Target, a DUF3887 domain-containing protein from Flavobacterium kingsejongi (the chain shown may be one domain of it): MLTINHLLEMKKLFILSFVLLSTLCYSQAEETGKAFITTLFGKKDMAKSITYLDATISSELTKENLGEIIQQIEGQLGKFKSIISVKKEGSVFYYYSDFEKAKIDIQLSFTEANKINGFYFVPHEEK
Starting binder, a nanobody: QVQLVESGGGLVQAGDSLTLSCAASGRTSSILAMGWFRQHPGKEREFVASISLSSGSTYYADSVKGRFTISRDDVKNMVYLQMNSLKPEDTAVYYCAAPSFLASPELWPILGYWGQGTQVTVSS

Modelled complex:
């Protein structure tokens, strides 16, 4: 039979494990988004870029479509330079990104398996 | 690559209705949304309405909610703006637009395909 002290210690260890797992999941999603943006805009590797996408959007964003979209984006915004900062709001990540002609947010959302199921360009909002 | 052509503009009186049409042609498979912007004399273009081509979801500027309706004809590859209860403040050049990639309508002025515009004039 477990004592009250043993139950409290097990509860503390369980809570600490949950917090650590949640932190690791958050970090993996943020890093997956950075890798996607860098692969798509930096390396322009469309085949690898598709592998980051969940099936819900990869059926509409094919390798050919992504290539054409990136060429159009570079024509209008100039070349991608860097990710300035990342902010999480709820379940969505905002990658404040520096292009030659503009600074905008790339909005990404993720499945529980760290696949991208939302990909949007939106204006940057300070705060 | 993508061409947008507006039609249906004209001179009407306050309170009248008018329907604008936008025909999309060329390589339209990558266009996931379409919408309408307008430009008042001496001002920048402002958002009016948009529609998702995949979900059918619609968005409207506050100034036109309840008076304007955006719709789509999937067979004809057309987008329409039904404008009811027109006011003199609706006088503008109306542009059909589509983003060149997945973007919120606020970014379409710098990241989109545009028609040449159709004049709508509402007299008092």
């Amino acid at each position: 039979m477990l004592t009250i002290n043993h139950l409290l210690e097990m509860k503390k260890l369980f809570i600490l494990s949950f917090v650590l797992l949640s932190t690791l999941c958050y970090s993996q999603a943020e890093e997956t988004g950075k890798a996607f943006i860098t692969t798509l805009f930096g390396k322009k590797d469309m085949a690898k870029s598709i592998t980051y996408l969940d099936a819900t959007i990869s059926s509409e964003l094919t390798k050919e479509n992504l290539g054409e979209i990136i060429q159009q984006i570079e024509g209008q915004l100039g070349k991608f330079k860097s990710i300035i900062s990342v902010k999480k709001e709820g379940s969505v990540f905002y990658y404040y990104s520096d292009f030659e002609k503009a600074k905008i947010d790339i909005q990404l959302s993720f499945t529980e398996a760290n696949k991208i199921n939302g990909f949007y360009f939106v204006p940057h909002e300070e705060k | 690559q993508v061409q947008l052509v507006e039609s249906g503009g004209g001179l009407v009186q306050a309170g009248d209705s008018l329907t604008l049409s936008c025909a999309a042609s060329g390589r339209t498979s990558s266009i996931l949304a379409m919408g309408w912007f307008r430009q008042h004399p001496g001002k920048e273009r402002e958002f009016v309405a948009s529609i998702s081509l995949s979900s059918g979801s619609t968005y409207y500027a506050d100034s036109v909610k309840g008076r304007f309706t955006i719709s789509r004809d999937d067979v004809k590859n057309m987008v329409y703006l039904q404008m009811n209860s027109l006011k003199p403040e609706d006088t503008a050049v109306y542009y059909c637009a589509a983003p060149s990639f997945l973007a919120s309508p606020e970014l379409w002025p710098i990241l989109g395909y545009w028609g040449q515009g159709t004049q709508v004039t509402v007299s008092s």

Both chains are numbered sequentially from the first residue shown, so the nanobody numbers won't match the usual antibody schemes.

The site on the target has two characters. One side is helical: E60, E64, N65, E68, I69, Q71, Q72, I73, Q76 and L77, which mix acids and glutamines with a few greasy side chains. The other is strand, with I104, F119, Y120, F121 and V122, and the loop residues L61 and P123 lie at the edges. So a binder meets a hydrophobic patch bordered by polar and negatively charged groups.

The starting nanobody covers this mostly with CDR3. Its L102 and S104 make backbone-to-backbone hydrogen bonds with the target's F121, F101 sits against I69, I73 and F121, and L107 fills in against I104, F121, V122 and P123. From CDR1, R27 forms a salt bridge with E68.

Nothing here was measured at the bench: the structures and the outcomes are all computed predictions. Each trial is compared with the reference, meaning the best design up to that point.

Trial 1 is Y113L, near the end of CDR3. In the reference, the binder's Y113 hydrogen-bonds to Q72 on the target's helical side. The substitution keeps a fairly large side chain but makes it purely greasy. The variant is predicted to bind worse, so the starting design remains the reference. The model settles on no reliable placement for L113, so there are no new contacts to read. A likely reason is that leucine's side chain cannot hydrogen-bond to a polar partner like Q72.

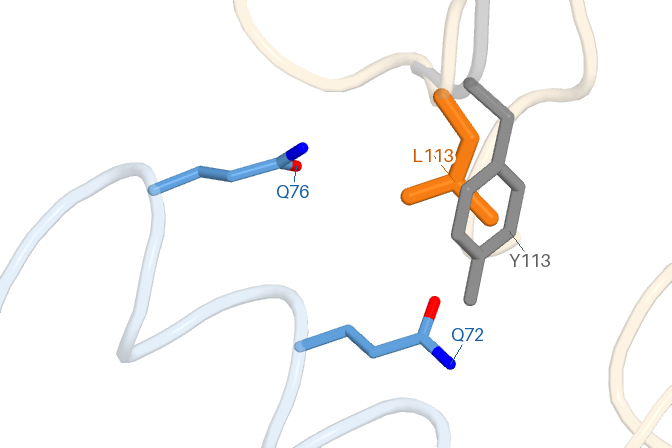
Close-up of Y113L, with target residues Q72 and Q76 drawn. Each close-up shows one of several predicted models, with close polar atoms joined by dashes; only those that persist from model to model count as bonds in the text.

Trial 2 combines L111F + G112E, two neighbors in CDR3. L111 rests against the target's L77, while G112 only just reaches Q76. One substitution swaps a greasy side chain for a larger aromatic one, and the other puts a negative charge where there was no side chain at all. Together they are predicted to bind worse, and the reference is unchanged. Neither new residue gets a dependable position in the model. Bulk and charge arriving at a glycine may be part of the problem, but the pair cannot say which substitution does the harm.

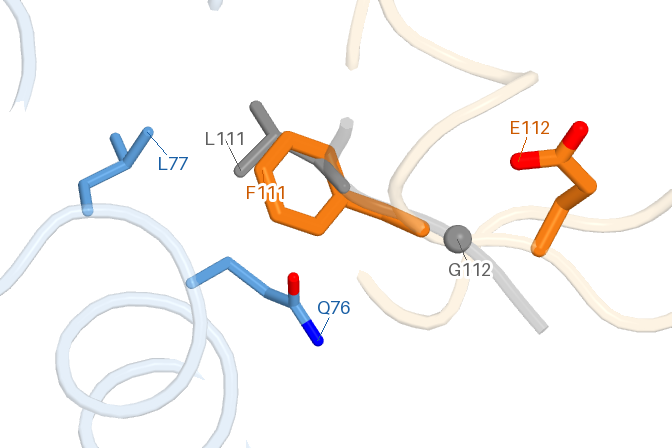
Close-up of L111F + G112E, with target residues Q76 and L77 drawn.

Trial 3 is A103Y, in the middle of the CDR3 stretch that runs along the target's F121. A103 is small and sits directly against that phenylalanine. Tyrosine would offer an aromatic ring to an aromatic neighborhood, at the price of much more volume. This variant is predicted to bind worse, and the reference stays put. The model gives no trustworthy contacts for Y103. The simplest inference is size: the space beside F121 seems to suit a small residue.

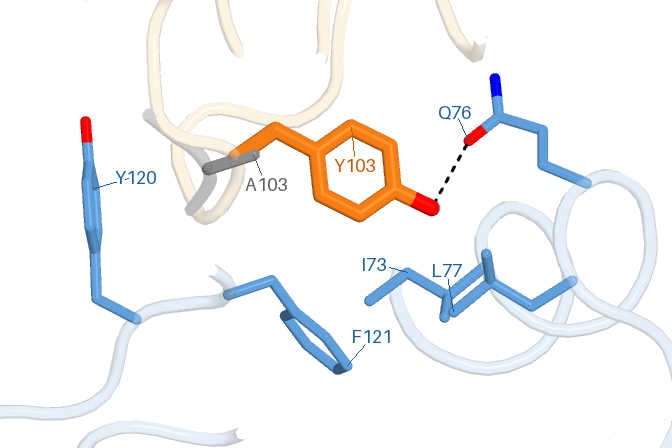
Close-up of A103Y, with target residues I73, Q76, L77, Y120 and F121 drawn.

Trial 4 is L102Y + S104A, on either side of A103. L102 packs against Y120 and pairs through its backbone with F121; S104 also pairs with F121 through its backbone. The pair is predicted to bind far better, and it becomes the new reference. Both backbone pairings with F121 survive, and Y102 still lies against Y120. A104 adds a contact with V122, and elsewhere in CDR3 the binder's I110 now reaches L77 and L111 reaches I73. An aromatic ring beside Y120 and a nonpolar methyl beside V122 both suit their surroundings, which probably helps. The two were never tried apart, so the credit is shared.

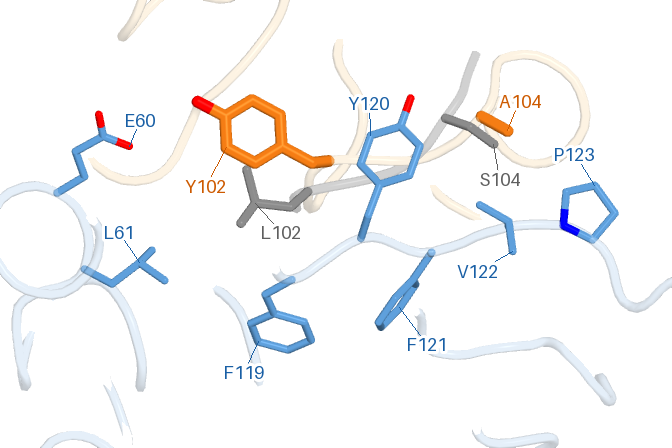
Close-up of L102Y + S104A, with target residues E60, L61, F119, Y120, F121, V122 and P123 drawn.

Trial 5 is S100Q + L111A. In the new reference, S100 hydrogen-bonds to Q76, and L111 now packs against I73, L77 and F121. Glutamine is longer but still polar; alanine is still nonpolar but much smaller. The variant is predicted to bind far worse, and it is dropped. Neither residue is placed with any certainty. Cutting L111 down to a methyl group probably gives up greasy contact with I73, L77 and F121, though S100Q may contribute to the loss as well.

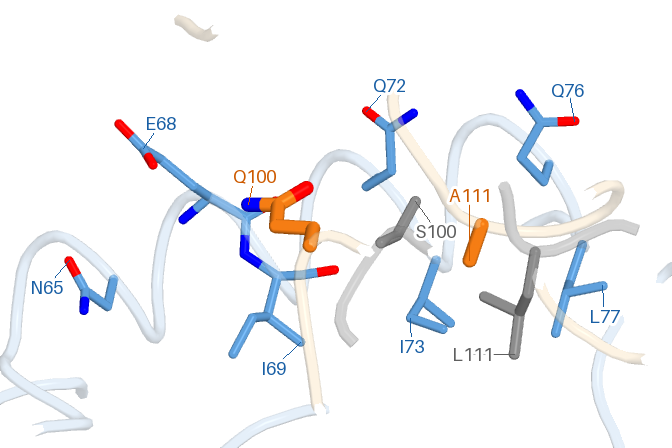
Close-up of S100Q + L111A, with target residues N65, E68, I69, Q72, I73, Q76 and L77 drawn.

Trial 6 is F101L + L111W, which changes two of the large greasy side chains in CDR3. F101 touches L61, I69, F119 and F121 on the target, and L111 touches I73, L77 and F121. Both replacements are hydrophobic, so the difference is one of size and shape. The outcome is again much worse predicted binding, and the reference holds. The model finds no dependable pose for either residue. This suggests that greasiness alone is not enough here and that size matters too, but the trial does not separate the two positions.

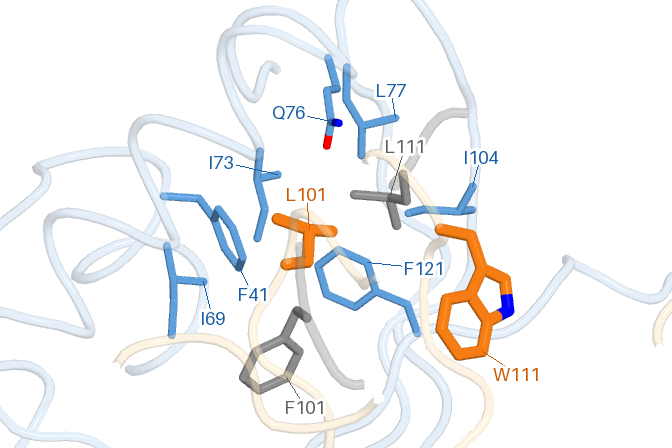
Close-up of F101L + L111W, the variant laid onto the earlier design's pose, with target residues F41, I69, I73, Q76, L77, I104 and F121 drawn.

Trial 7 is S29D + L111N. S29, in CDR1, makes only slight contact with the target's N65 and E68. L111 has the same greasy partners as before: I73, L77 and F121. One substitution adds a negative charge, and the other replaces a hydrophobic side chain with a polar one. The variant is predicted to bind far worse and isn't carried forward. No new contacts can be read with confidence. Both changes look unfavorable on paper, since aspartate would sit near the like-charged E68 and asparagine would face a greasy patch, but their shares cannot be split.

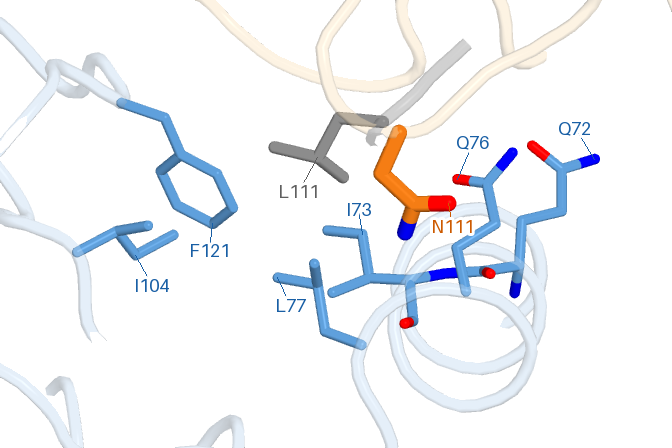
Close-up of L111N, the variant laid onto the earlier design's pose, with target residues Q72, I73, Q76, L77, I104 and F121 drawn.

Trial 8 is S54F + F101A. S54, in CDR2, hydrogen-bonds to E60 and also packs against it. F101 still spans L61, I69, F119 and F121. Here a small polar residue becomes a large aromatic one, while a large aromatic one shrinks to a methyl group. The pair is predicted to bind worse, so the reference stands. F54 still lies against E60 but loses the hydrogen bond, and A101 touches only I73 and F121. Both changes remove interactions, and the smaller reach of A101 is a plausible part of the drop.

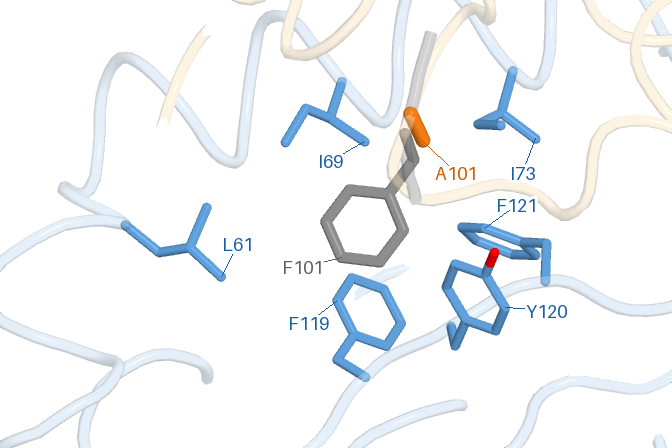
Close-up of F101A, with target residues L61, I69, I73, F119, Y120 and F121 drawn.

Trial 9 is S52R, in CDR2. S52 has no lasting contact with the target, though the acidic E60 is in this region. Arginine brings length and a positive charge. The variant is predicted to bind better, and it takes over as the reference. R52 forms a salt bridge with E60, an opposite-charge pairing that serine could not offer, and that is the likely source of the gain.

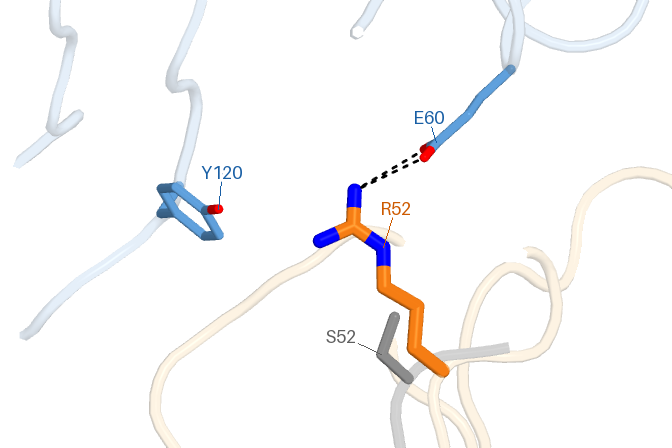
Close-up of S52R, with target residues E60 and Y120 drawn.

Trial 10 is G112L, which tests this glycine on its own. In the reference, the backbone of G112 hydrogen-bonds to the target's Q76. The variant is predicted to bind far worse, and the reference is kept. L112 loses that bond and only brushes Q72. Losses also appear elsewhere: S30 no longer hydrogen-bonds to Q72, nor S100 to Q76, and F101 lets go of F119. The added side chain probably doesn't fit where glycine had none, which disturbs the contacts around it.

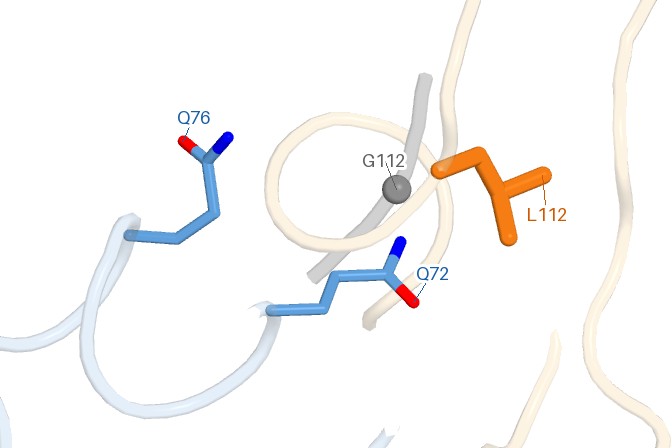
Close-up of G112L, with target residues Q72 and Q76 drawn.

Trial 11 is R27H, in CDR1. R27 hydrogen-bonds to Q71 in the current reference, whereas in the starting design it paired with E68. Histidine is shorter and carries less positive charge at neutral pH. The variant is predicted to bind about the same, so the reference keeps its arginine. H27 only grazes E68, while R52 picks up a hydrogen bond to Y120. That gain may offset the weaker contact at position 27.

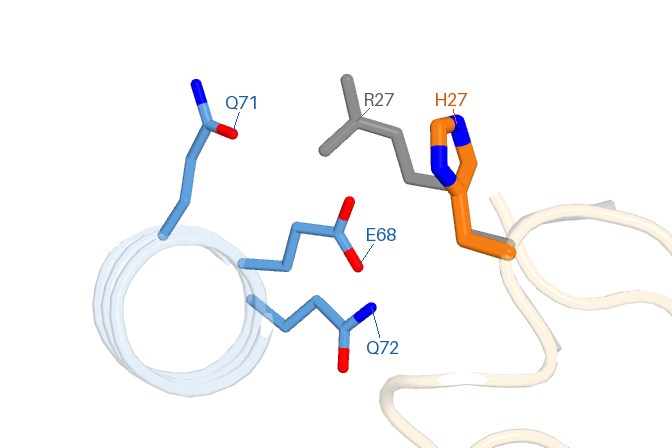
Close-up of R27H, with target residues E68, Q71 and Q72 drawn.

Trial 12 is G112R, at the glycine whose backbone bonds to Q76. This time the new side chain is long and positively charged. It is predicted to bind far worse, and the reference does not change. R112 barely meets Q76, and the S30 bond to Q72, the S100 bond to Q76 and the F101 contact with F119 all disappear. F101 does gain Q72 and I73, evidently without making up the difference. A greasy and a charged side chain both fail here, which points to bulk as the shared problem.

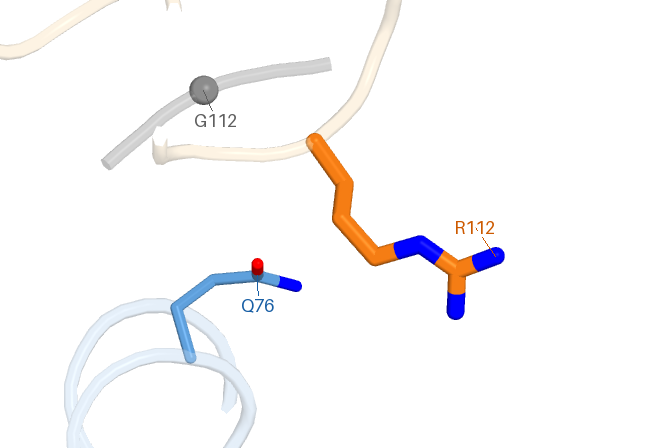
Close-up of G112R, with target residue Q76 drawn.

Trial 13 is A103V + L107E. A103 lies lightly against F121, and L107 is buried among I104, F121, V122 and P123. Valine is a modest enlargement; glutamate puts a charge in place of a greasy side chain. The pair is predicted to bind far worse and is set aside. Neither residue is placed reliably. A negative charge among those four nonpolar residues is an obvious suspect, though A103V can't be cleared.

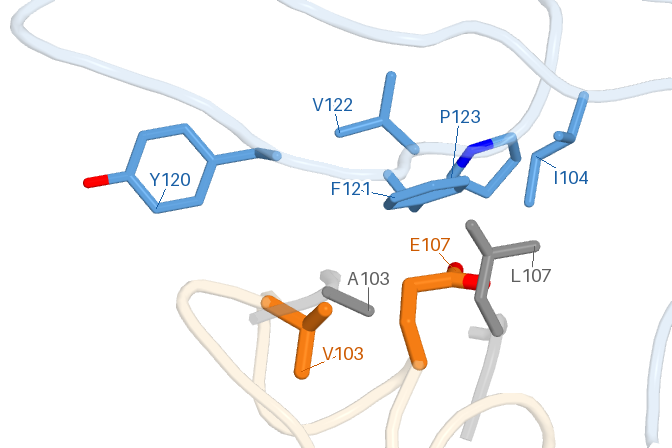
Close-up of L107E + A103V, with target residues I104, Y120, F121, V122 and P123 drawn.

Trial 14 is R52F, back at the CDR2 position that holds the salt bridge with E60. Phenylalanine is large but uncharged. The variant is predicted to bind far worse, and R52 stays in the reference. The model offers no firm placement for F52. Whatever else changes, phenylalanine cannot pair with the charge on E60.

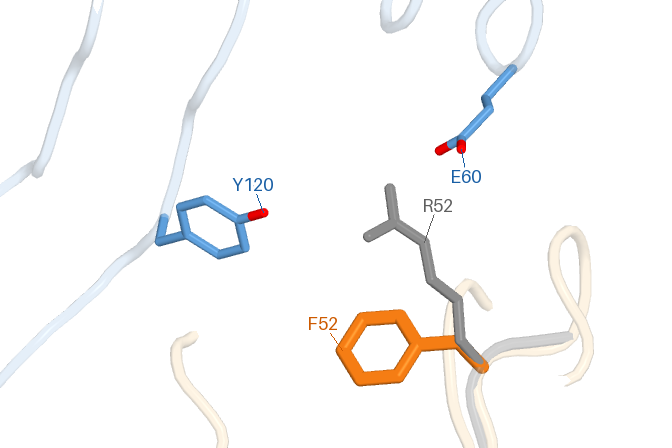
Close-up of R52F, the variant laid onto the earlier design's pose, with target residues E60 and Y120 drawn.

Trial 15 is F101Y, the gentlest change tried at this position: the ring stays and a hydroxyl is added. F101 packs against I69, F119 and F121. The variant is predicted to bind far worse, and the reference is retained. Y101 has no lasting contact with the target, and S54 loses its hold on E60, as does S30 its bond to Q72. New contacts from Y102 to L61 and from A104 to Y120 don't compensate. The extra polar group is probably unwelcome in such a greasy spot.

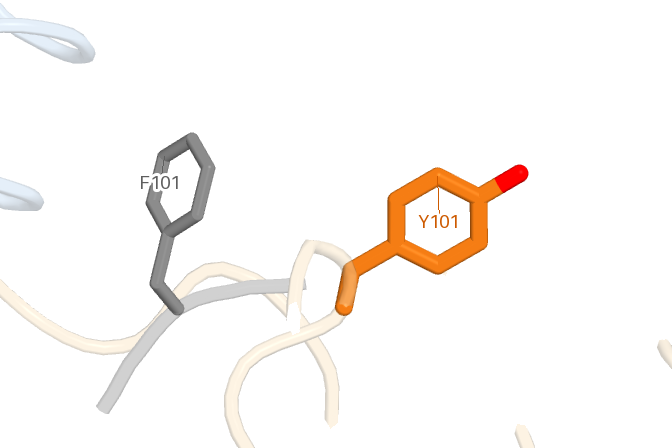
Close-up of F101Y, with the old binder laid onto the new pose; no target residue is close enough to be drawn.

Trial 16 is P99L, at the start of CDR3. P99 has no steady contact with the target. Leucine is similarly nonpolar but lacks proline's rigid ring. The variant is predicted to bind better and becomes the reference. L99 itself hardly meets Q72. R27 now packs against E68, and S30 against N65 and E68, but three interactions go missing: S30 with Q72, R52 with E60, and S100 with Q76. The contacts don't really explain this gain.

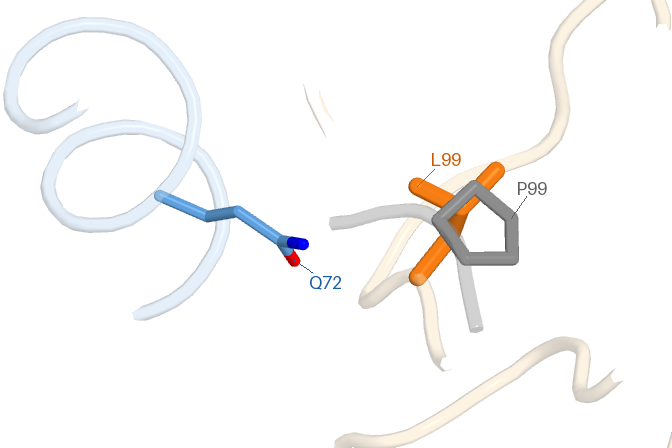
Close-up of P99L, with target residue Q72 drawn.

That variant is the overall best, carrying S52R, P99L, L102Y and S104A, and it is predicted to bind far better than the starting design: QVQLVESGGGLVQAGDSLTLSCAASGRTSSILAMGWFRQHPGKEREFVASIRLSSGSTYYADSVKGRFTISRDDVKNMVYLQMNSLKPEDTAVYYCAALSFYAAPELWPILGYWGQGTQVTVSS

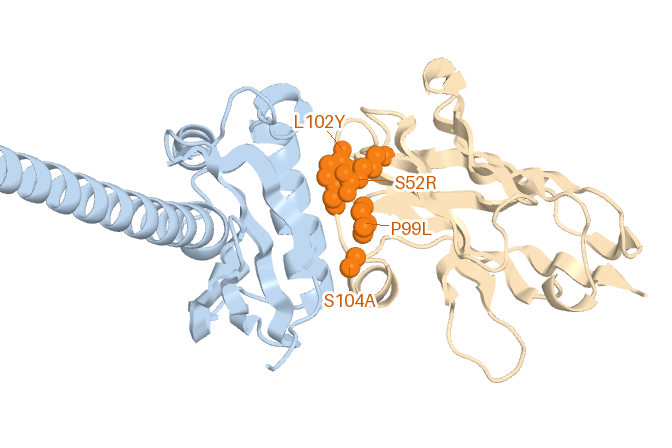
The whole final complex, with the target in pale blue, the binder in pale orange, and the side chains that differ from the start as orange spheres.

So what does this target want from a binder? The predictions favor a CDR3 that pairs with F121 through the backbone at positions 102 and 104, with tyrosine at 102 and alanine at 104, a combination tested only as a pair. Between them, keep 103 small: tyrosine alone hurts, and valine was seen only alongside L107E.

Position 101 wants phenylalanine against I69, I73 and F121. Tyrosine alone is much worse, and leucine and alanine appear only in losing pairs. Leucine looks best at 111, facing I73 and L77, but all four replacements there came with a second substitution, so that lesson is softer. The same caution applies to keeping 107 greasy.

Leave 112 as glycine: leucine and arginine each fail alone. Keep tyrosine at 113, next to Q72.

Around the acids E60, E64 and E68, positive or hydrogen-bonding side chains make sense. Arginine at 52 is favored over serine and phenylalanine, even though its salt bridge with E60 is absent from the final model. Position 27 tolerates arginine or histidine. Leucine at 99 is favored for reasons the contacts leave open.

What to avoid, as far as the predictions go, is bulk at 103 and 112, polar groups at 101, and probably negative charge facing the acids or the greasy patch.